# Mutating a nanobody against the Nocardia regulator BetI

The target is the HTH-type transcriptional regulator BetI from Nocardia.

Target sequence: MGNREDLLAGARKAILERGLAKVTARDIASAAGVSLAAIGYHFGSKDRLIAEAVLEAMGTEIGDDFEAVIRAAAAGRTPAESLAPTVDGLLGILERNRDQLVLGMENGMAATRSPETQVIMADATDRACVELAATLRESFPDMAEEDASAVAKFYFTMFQGIAVLWLLAPATNLITGAEFARVFRALG

Starting nanobody, numbered sequentially along the chain: EVQLVESGGGLVQPGGSLTLSCAASGFTLSSYRVAWYRQAPGKKRELVAGISTGGSTNYADSVKGRFTISRDNAKNSVYLQMNSLRAEDTAVYYCAAILYARGSFLIIPYWGQGTLVTVSS

This is the structural model for those sequences.
């Protein structure tokens, strides 16, 4: 019926079930309940459909959510005071970004076998950290550039670990902002 | 078919200029971050310049002030203007269209086949 939308939904489903590397045009058409020919008609190729499905699944980019968390946590607080609410805010964006995180984890595993992909992964990671550092400096104008860079890398790295643990063990008691603050007090 | 095709490579003397182009067919390049990478013999592929969907740009330190990346969404193309070329710029230059989700490992690159740039006296 809405064959374009059905193909996008089918591609998303097939990608999540099979992975980006293994998904076939037949998998997508089957998941969408439409003919193989519909892929060519609406998108021209499997690769274009996959790209569009990934873009649609992203919805709001996880980076936008990340930045919104940083800004909300910073309001009316010092950088130190913002730590606990930042952690809690990052926990709060996991569920609505689940599909991005799942695809990212699978794509990350594939990248371990591809030096060309690793070059792009490094560039993307560096740029994400530069963007987060800029957001921190907007929120905390007195923060030194070196400190903002370090805090951005810390938040980015911490979030990747939290996300992996959440995907693999969703029933676990994830670290909270309060527990994070406790860690610094205990180690200090 | 989904394709990225680079063109504009060639032989040029030091101090000269070239314009590389990256044209997409079978998909809309405006939805992608586009970046130029280069690979000299025996070396790893390295970032040269990138341009986001929103038009913001970034450059490797070695090319800042000499190279300019731009996009023309109406022509479904991205360009790399290379000025003040040096022998060290000799490499195969690759265009990549990248689906990129900040804050995750979700990165799906589509590579072109490359265009050779040779800078020699």

Every structure and binding outcome here comes from computational prediction rather than measurement.

## 1. A96Y/F105L

With A96Y/F105L in the nanobody's CDR3 loop, predicted binding is much weaker. Originally, F105 rests against target G104, M121 and Q160, while A96 only grazes target I120. The mutant cannot be placed reliably on the target, so the damage could come from bulk at 96, the missing ring at 105, or both.

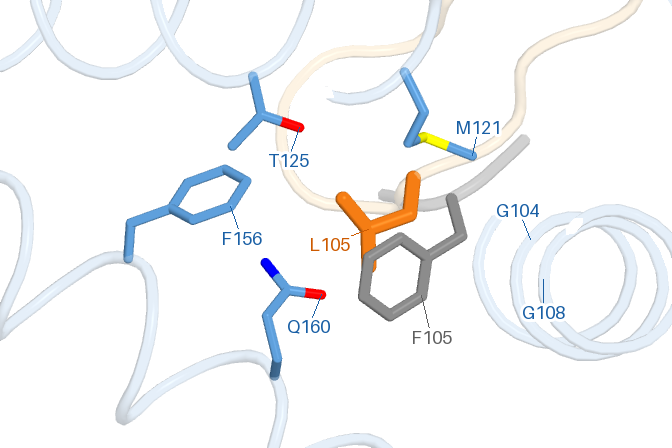
F105L, with the old side chain gray, the new one orange, and target residues including G104, M121 and Q160 blue. Here and below, any dashes link polar atoms that lie close in one sampled model; some don't hold up in repeat predictions, and the text doesn't count them.

## 2. A101Y/F105T

A101Y/F105T is predicted to be harmful. Y101 keeps alanine's contact with target M58 and adds target Q100. T105 still meets target M121 and hydrogen bonds with target G104 and N107, but leaves Q160. Those bonds may be a poor substitute for aromatic packing, though Y101 could share the blame.

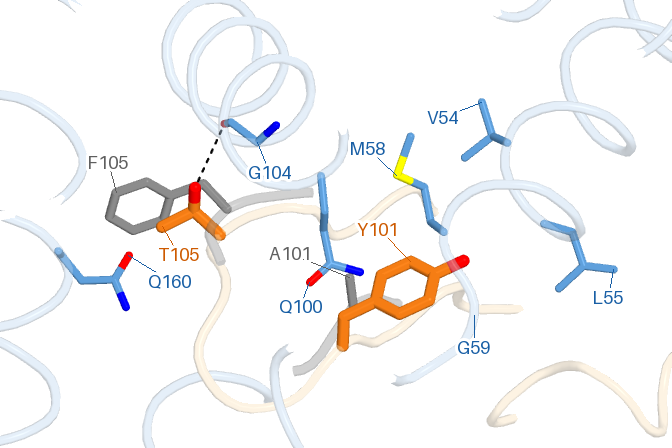
A101Y/F105T beside target M58, Q100, G104 and Q160.

## 3. I107S

The I107S design is predicted to bind more weakly. Isoleucine lies against target I120 and M121, with a backbone hydrogen bond to target N107. Serine merely brushes N107, and is probably too small and polar to cover the hydrophobic pair.

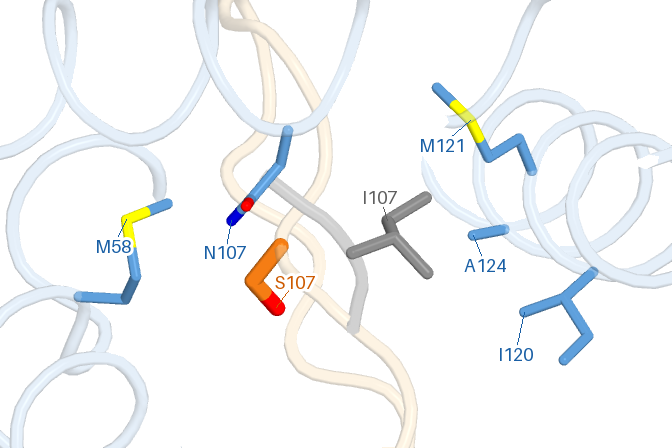
I107S with target N107, I120 and M121.

## 4. Y110M

Predicted binding is weaker with Y110M, so the starting nanobody remains the baseline. Y110, at the end of CDR3, only skims target D47 and A51, and methionine finds no stable partner. Such faint contacts do not explain the loss.

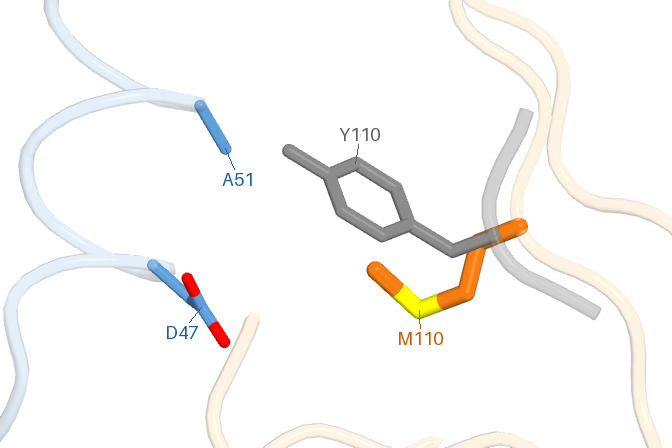
Y110M near target D47 and A51.

## 5. G103M/P109A

G103M/P109A is predicted to be helpful and becomes the baseline. M103 retains glycine's backbone hydrogen bond to target Q160 and adds packing against target I62, F66 and F156. A109 largely gives up proline's contact with target I120. Elsewhere, binder R45 gains a salt bridge to target E116, while binder R102 loses its backbone bond to target G63.

Fitting a flexible, nonpolar side chain among hydrophobic residues is the likeliest benefit, but the two mutations are not tested separately.

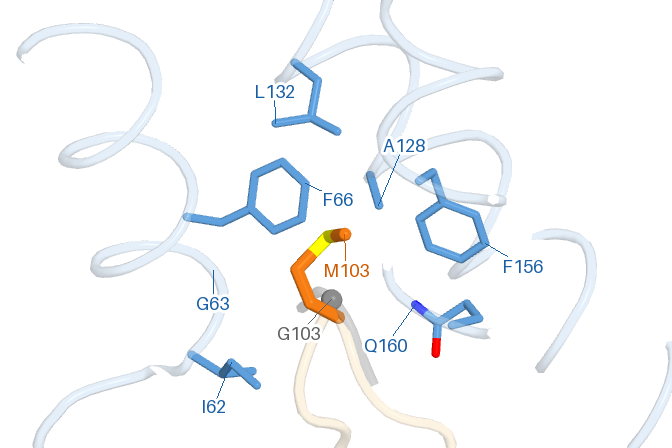
G103M among target I62, F66, F156 and Q160.

## 6. Y100R/M103G

Against the new baseline, Y100R/M103G is predicted to bind more weakly. R100 stays against target A124 but lacks tyrosine's hydrogen bond to target R127, and may repel that arginine. G103 keeps the bond to target Q160 while surrendering methionine's hydrophobic contacts. Either change could account for the loss.

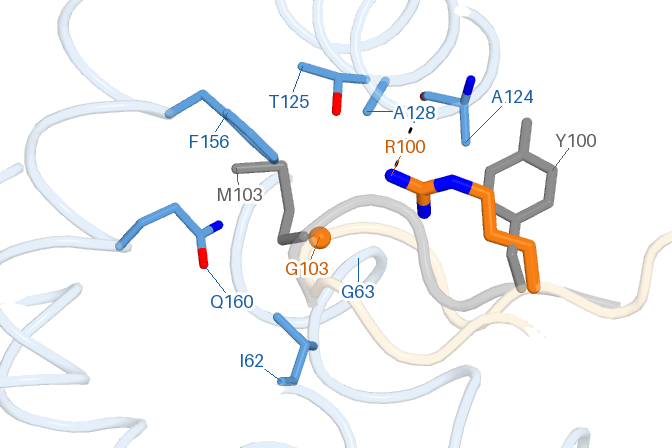
Y100R/M103G with target I62, A124, F156 and Q160.

## 7. M103G/I107P

M103G/I107P is predicted to be very harmful. No trustworthy bound arrangement emerges, so there are no new contacts to inspect. Glycine removes the side chain that reaches target I62, F66 and F156, and proline may distort the loop where I107 meets target I120 and M121.

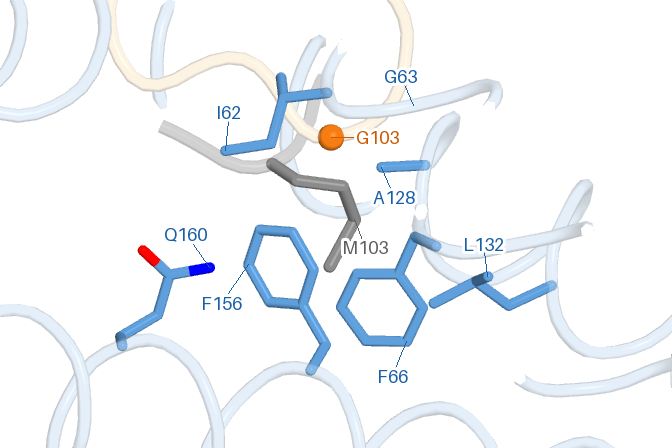
M103G shown with target I62, F66 and F156.

## 8. R102K/Y110W

R102K/Y110W leaves predicted binding about the same and is not carried forward. In CDR3, R102 forms salt bridges with target E61, D64, E67 and E131. Lysine keeps those to E67 and E131, suggesting that positive charge matters more than the exact network. W110, like the tyrosine, hardly reaches the target.

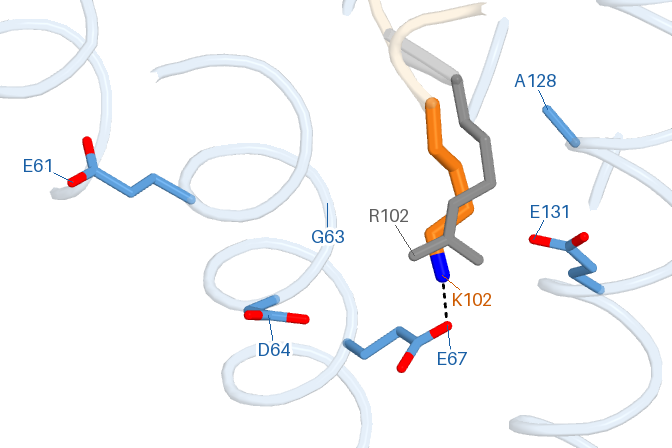
R102K facing target E61, D64, E67 and E131.

## 9. M103S/F105M

Predicted binding weakens with M103S/F105M. S103 contacts target F66 and F159 and keeps the backbone bond to Q160, but loses I62 and F156. M105 retains target M121 and Q160 while losing G104 and the backbone bond to N107. Poorer hydrophobic filling at either position is a plausible cause.

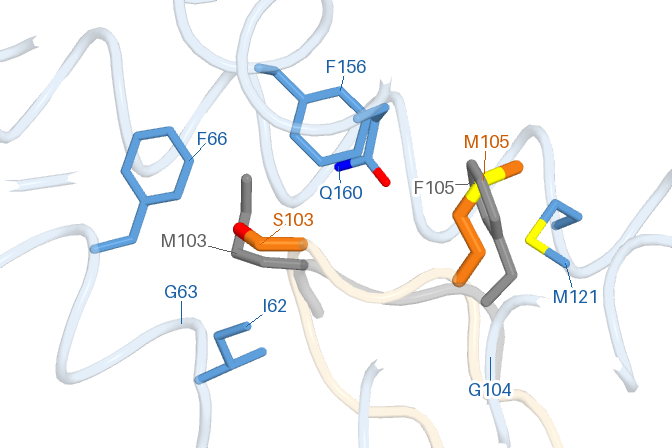
M103S/F105M with target I62, F66, M121 and F156.

## 10. R33Y/I107P

The R33Y/I107P design is predicted to bind far more weakly. In CDR1, Y33 still lies against target R127 but cannot reproduce arginine's salt bridge to target D123. The bridge from binder R45 to target E116 also disappears. P107 keeps isoleucine's partners, target I120 and M121, so any cost from proline may lie in its rigid backbone and missing amide hydrogen. Neither mutation can be singled out.

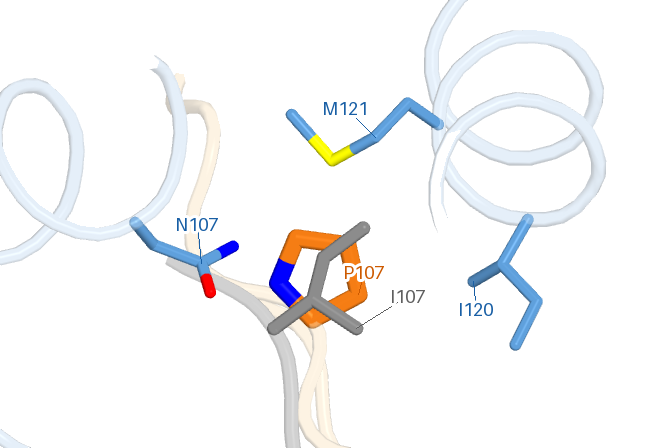
I107P beside target N107, I120 and M121.

## 11. R102H/Y110H

R102H/Y110H is predicted to be harmful. H102 makes only glancing contacts and none of arginine's salt bridges, while H110 loses tyrosine's faint touch on target D47 and A51. Histidine is shorter than arginine or lysine and mostly neutral, so it probably suits the acidic patch poorly, although H110 may contribute too.

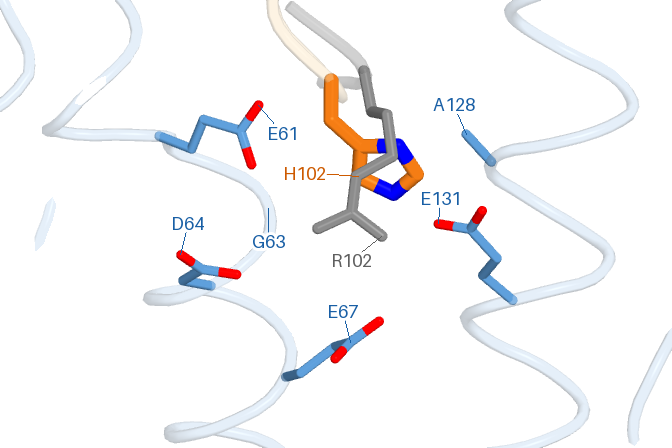
R102H with target E61, D64, E67 and E131.

## 12. S104T

Predicted binding is stronger with S104T, which joins the baseline. Serine at this CDR3 position sits loosely near target I62, Q100, L101, G104 and Q160. Threonine settles against I62, while binder M103 loses its contact with that residue. The extra methyl group plausibly fills a small gap.

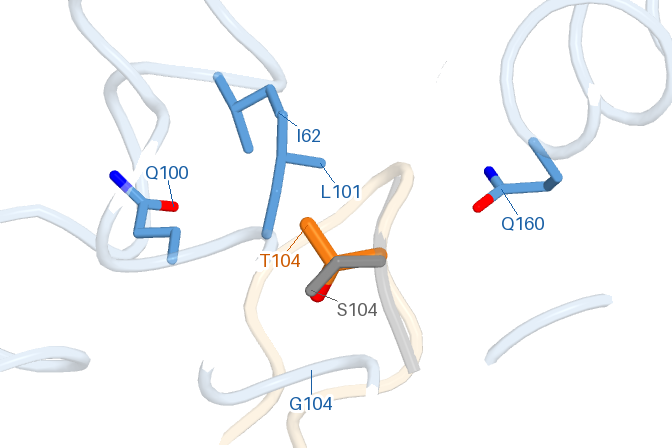
S104T near target I62, Q100 and L101.

## 13. Y110F

Y110F is predicted to be harmless but brings no gain, so tyrosine stays. In the current baseline, Y110 leans on target R48 and hydrogen bonds to target E52. Phenylalanine contacts target A51 instead, which suggests that the hydroxyl is dispensable.

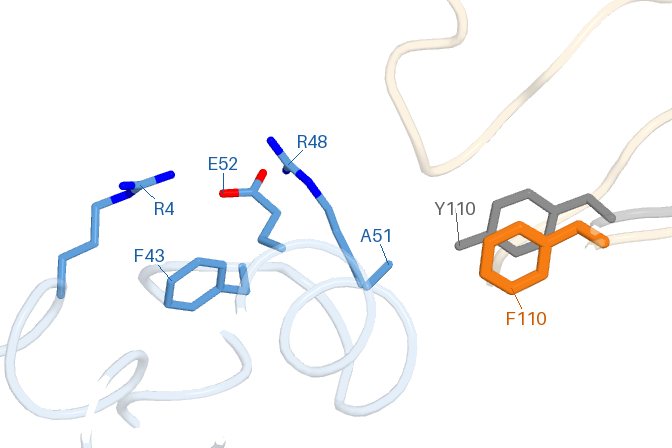
Y110F beside target R48, A51 and E52.

## 14. I98W/I108V

With I98W/I108V in CDR3, the nanobody is predicted to bind more tightly, and both mutations are kept. W98 preserves the contact with target I120 and extends along that helix to D123 and A124. V108 meets the same target residues as isoleucine: A51, E52 and L55. Binder E1 also picks up target Y41, and Y110 hydrogen bonds to target R4. Tryptophan's broader surface is an appealing explanation, but valine may also help the loop settle.

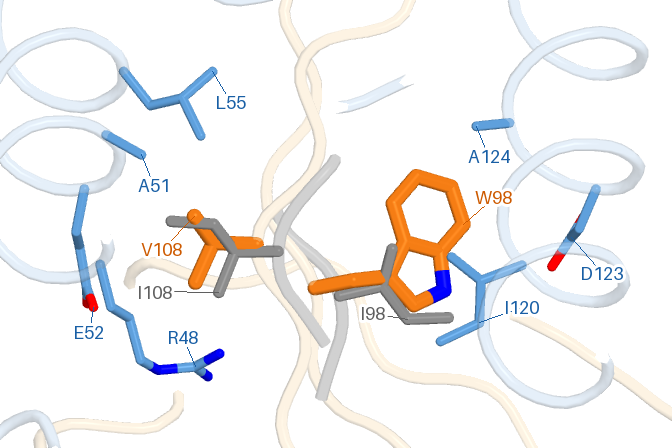
I98W/I108V with target A51, E52, L55, I120, D123 and A124.

## 15. F105Y

Predicted binding is essentially unchanged by F105Y, and the baseline keeps phenylalanine. Both rings contact target M121, F156 and Q160. Tyrosine trades packing against target G104 for a backbone hydrogen bond to target N107, so the site appears to accept either ring.

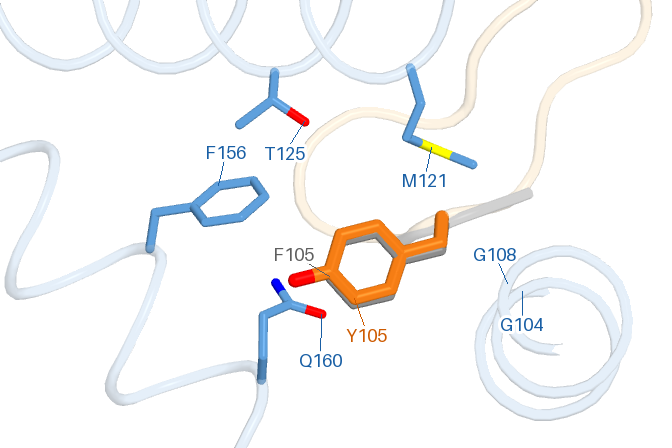
F105Y among target G104, M121, F156 and Q160.

## The best design and what the predictions favor

Design 14 is the best overall. It carries I98W/G103M/S104T/I108V/P109A and is predicted to bind much more tightly than the starting nanobody.

Final sequence: EVQLVESGGGLVQPGGSLTLSCAASGFTLSSYRVAWYRQAPGKKRELVAGISTGGSTNYADSVKGRFTISRDNAKNSVYLQMNSLRAEDTAVYYCAAWLYARMTFLIVAYWGQGTLVTVSS

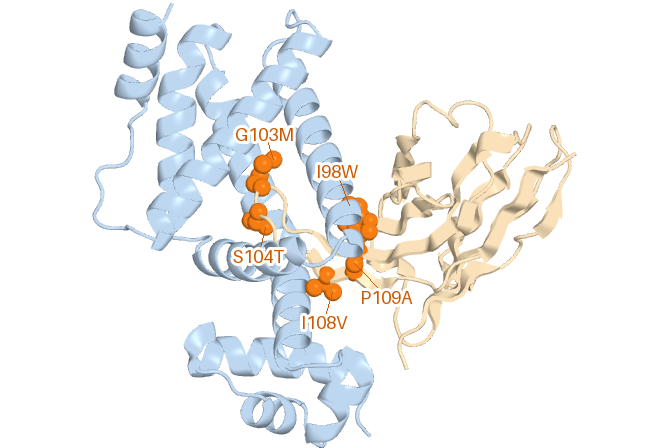
The final complex, with the target pale blue, the binder pale orange and side chains that differ from the start as orange spheres.

CDR3 carries most of the modelled interface, supported by framework Y37 and W111 around target V119 and I120. The predictions favor a largely hydrophobic loop center: methionine at binder position 103 toward target F66 and F156, threonine at 104 against target I62, phenylalanine or tyrosine at 105, and isoleucine at 107 over target I120 and M121.

They also favor a long, positive side chain at binder 102 facing target E67 and E131, a large aromatic at 110, and the binder pair W98 and V108. The evidence at 104 and 107 includes single mutations, whereas the preferences at 98, 102, 103, 108 and 109 are inferred from pairs.

The predictions argue against serine at 107 and methionine at 110. With less certainty, because other mutations came along, they also discourage proline at 107, small residues at 103, nonaromatic residues at 105 and histidine at 102.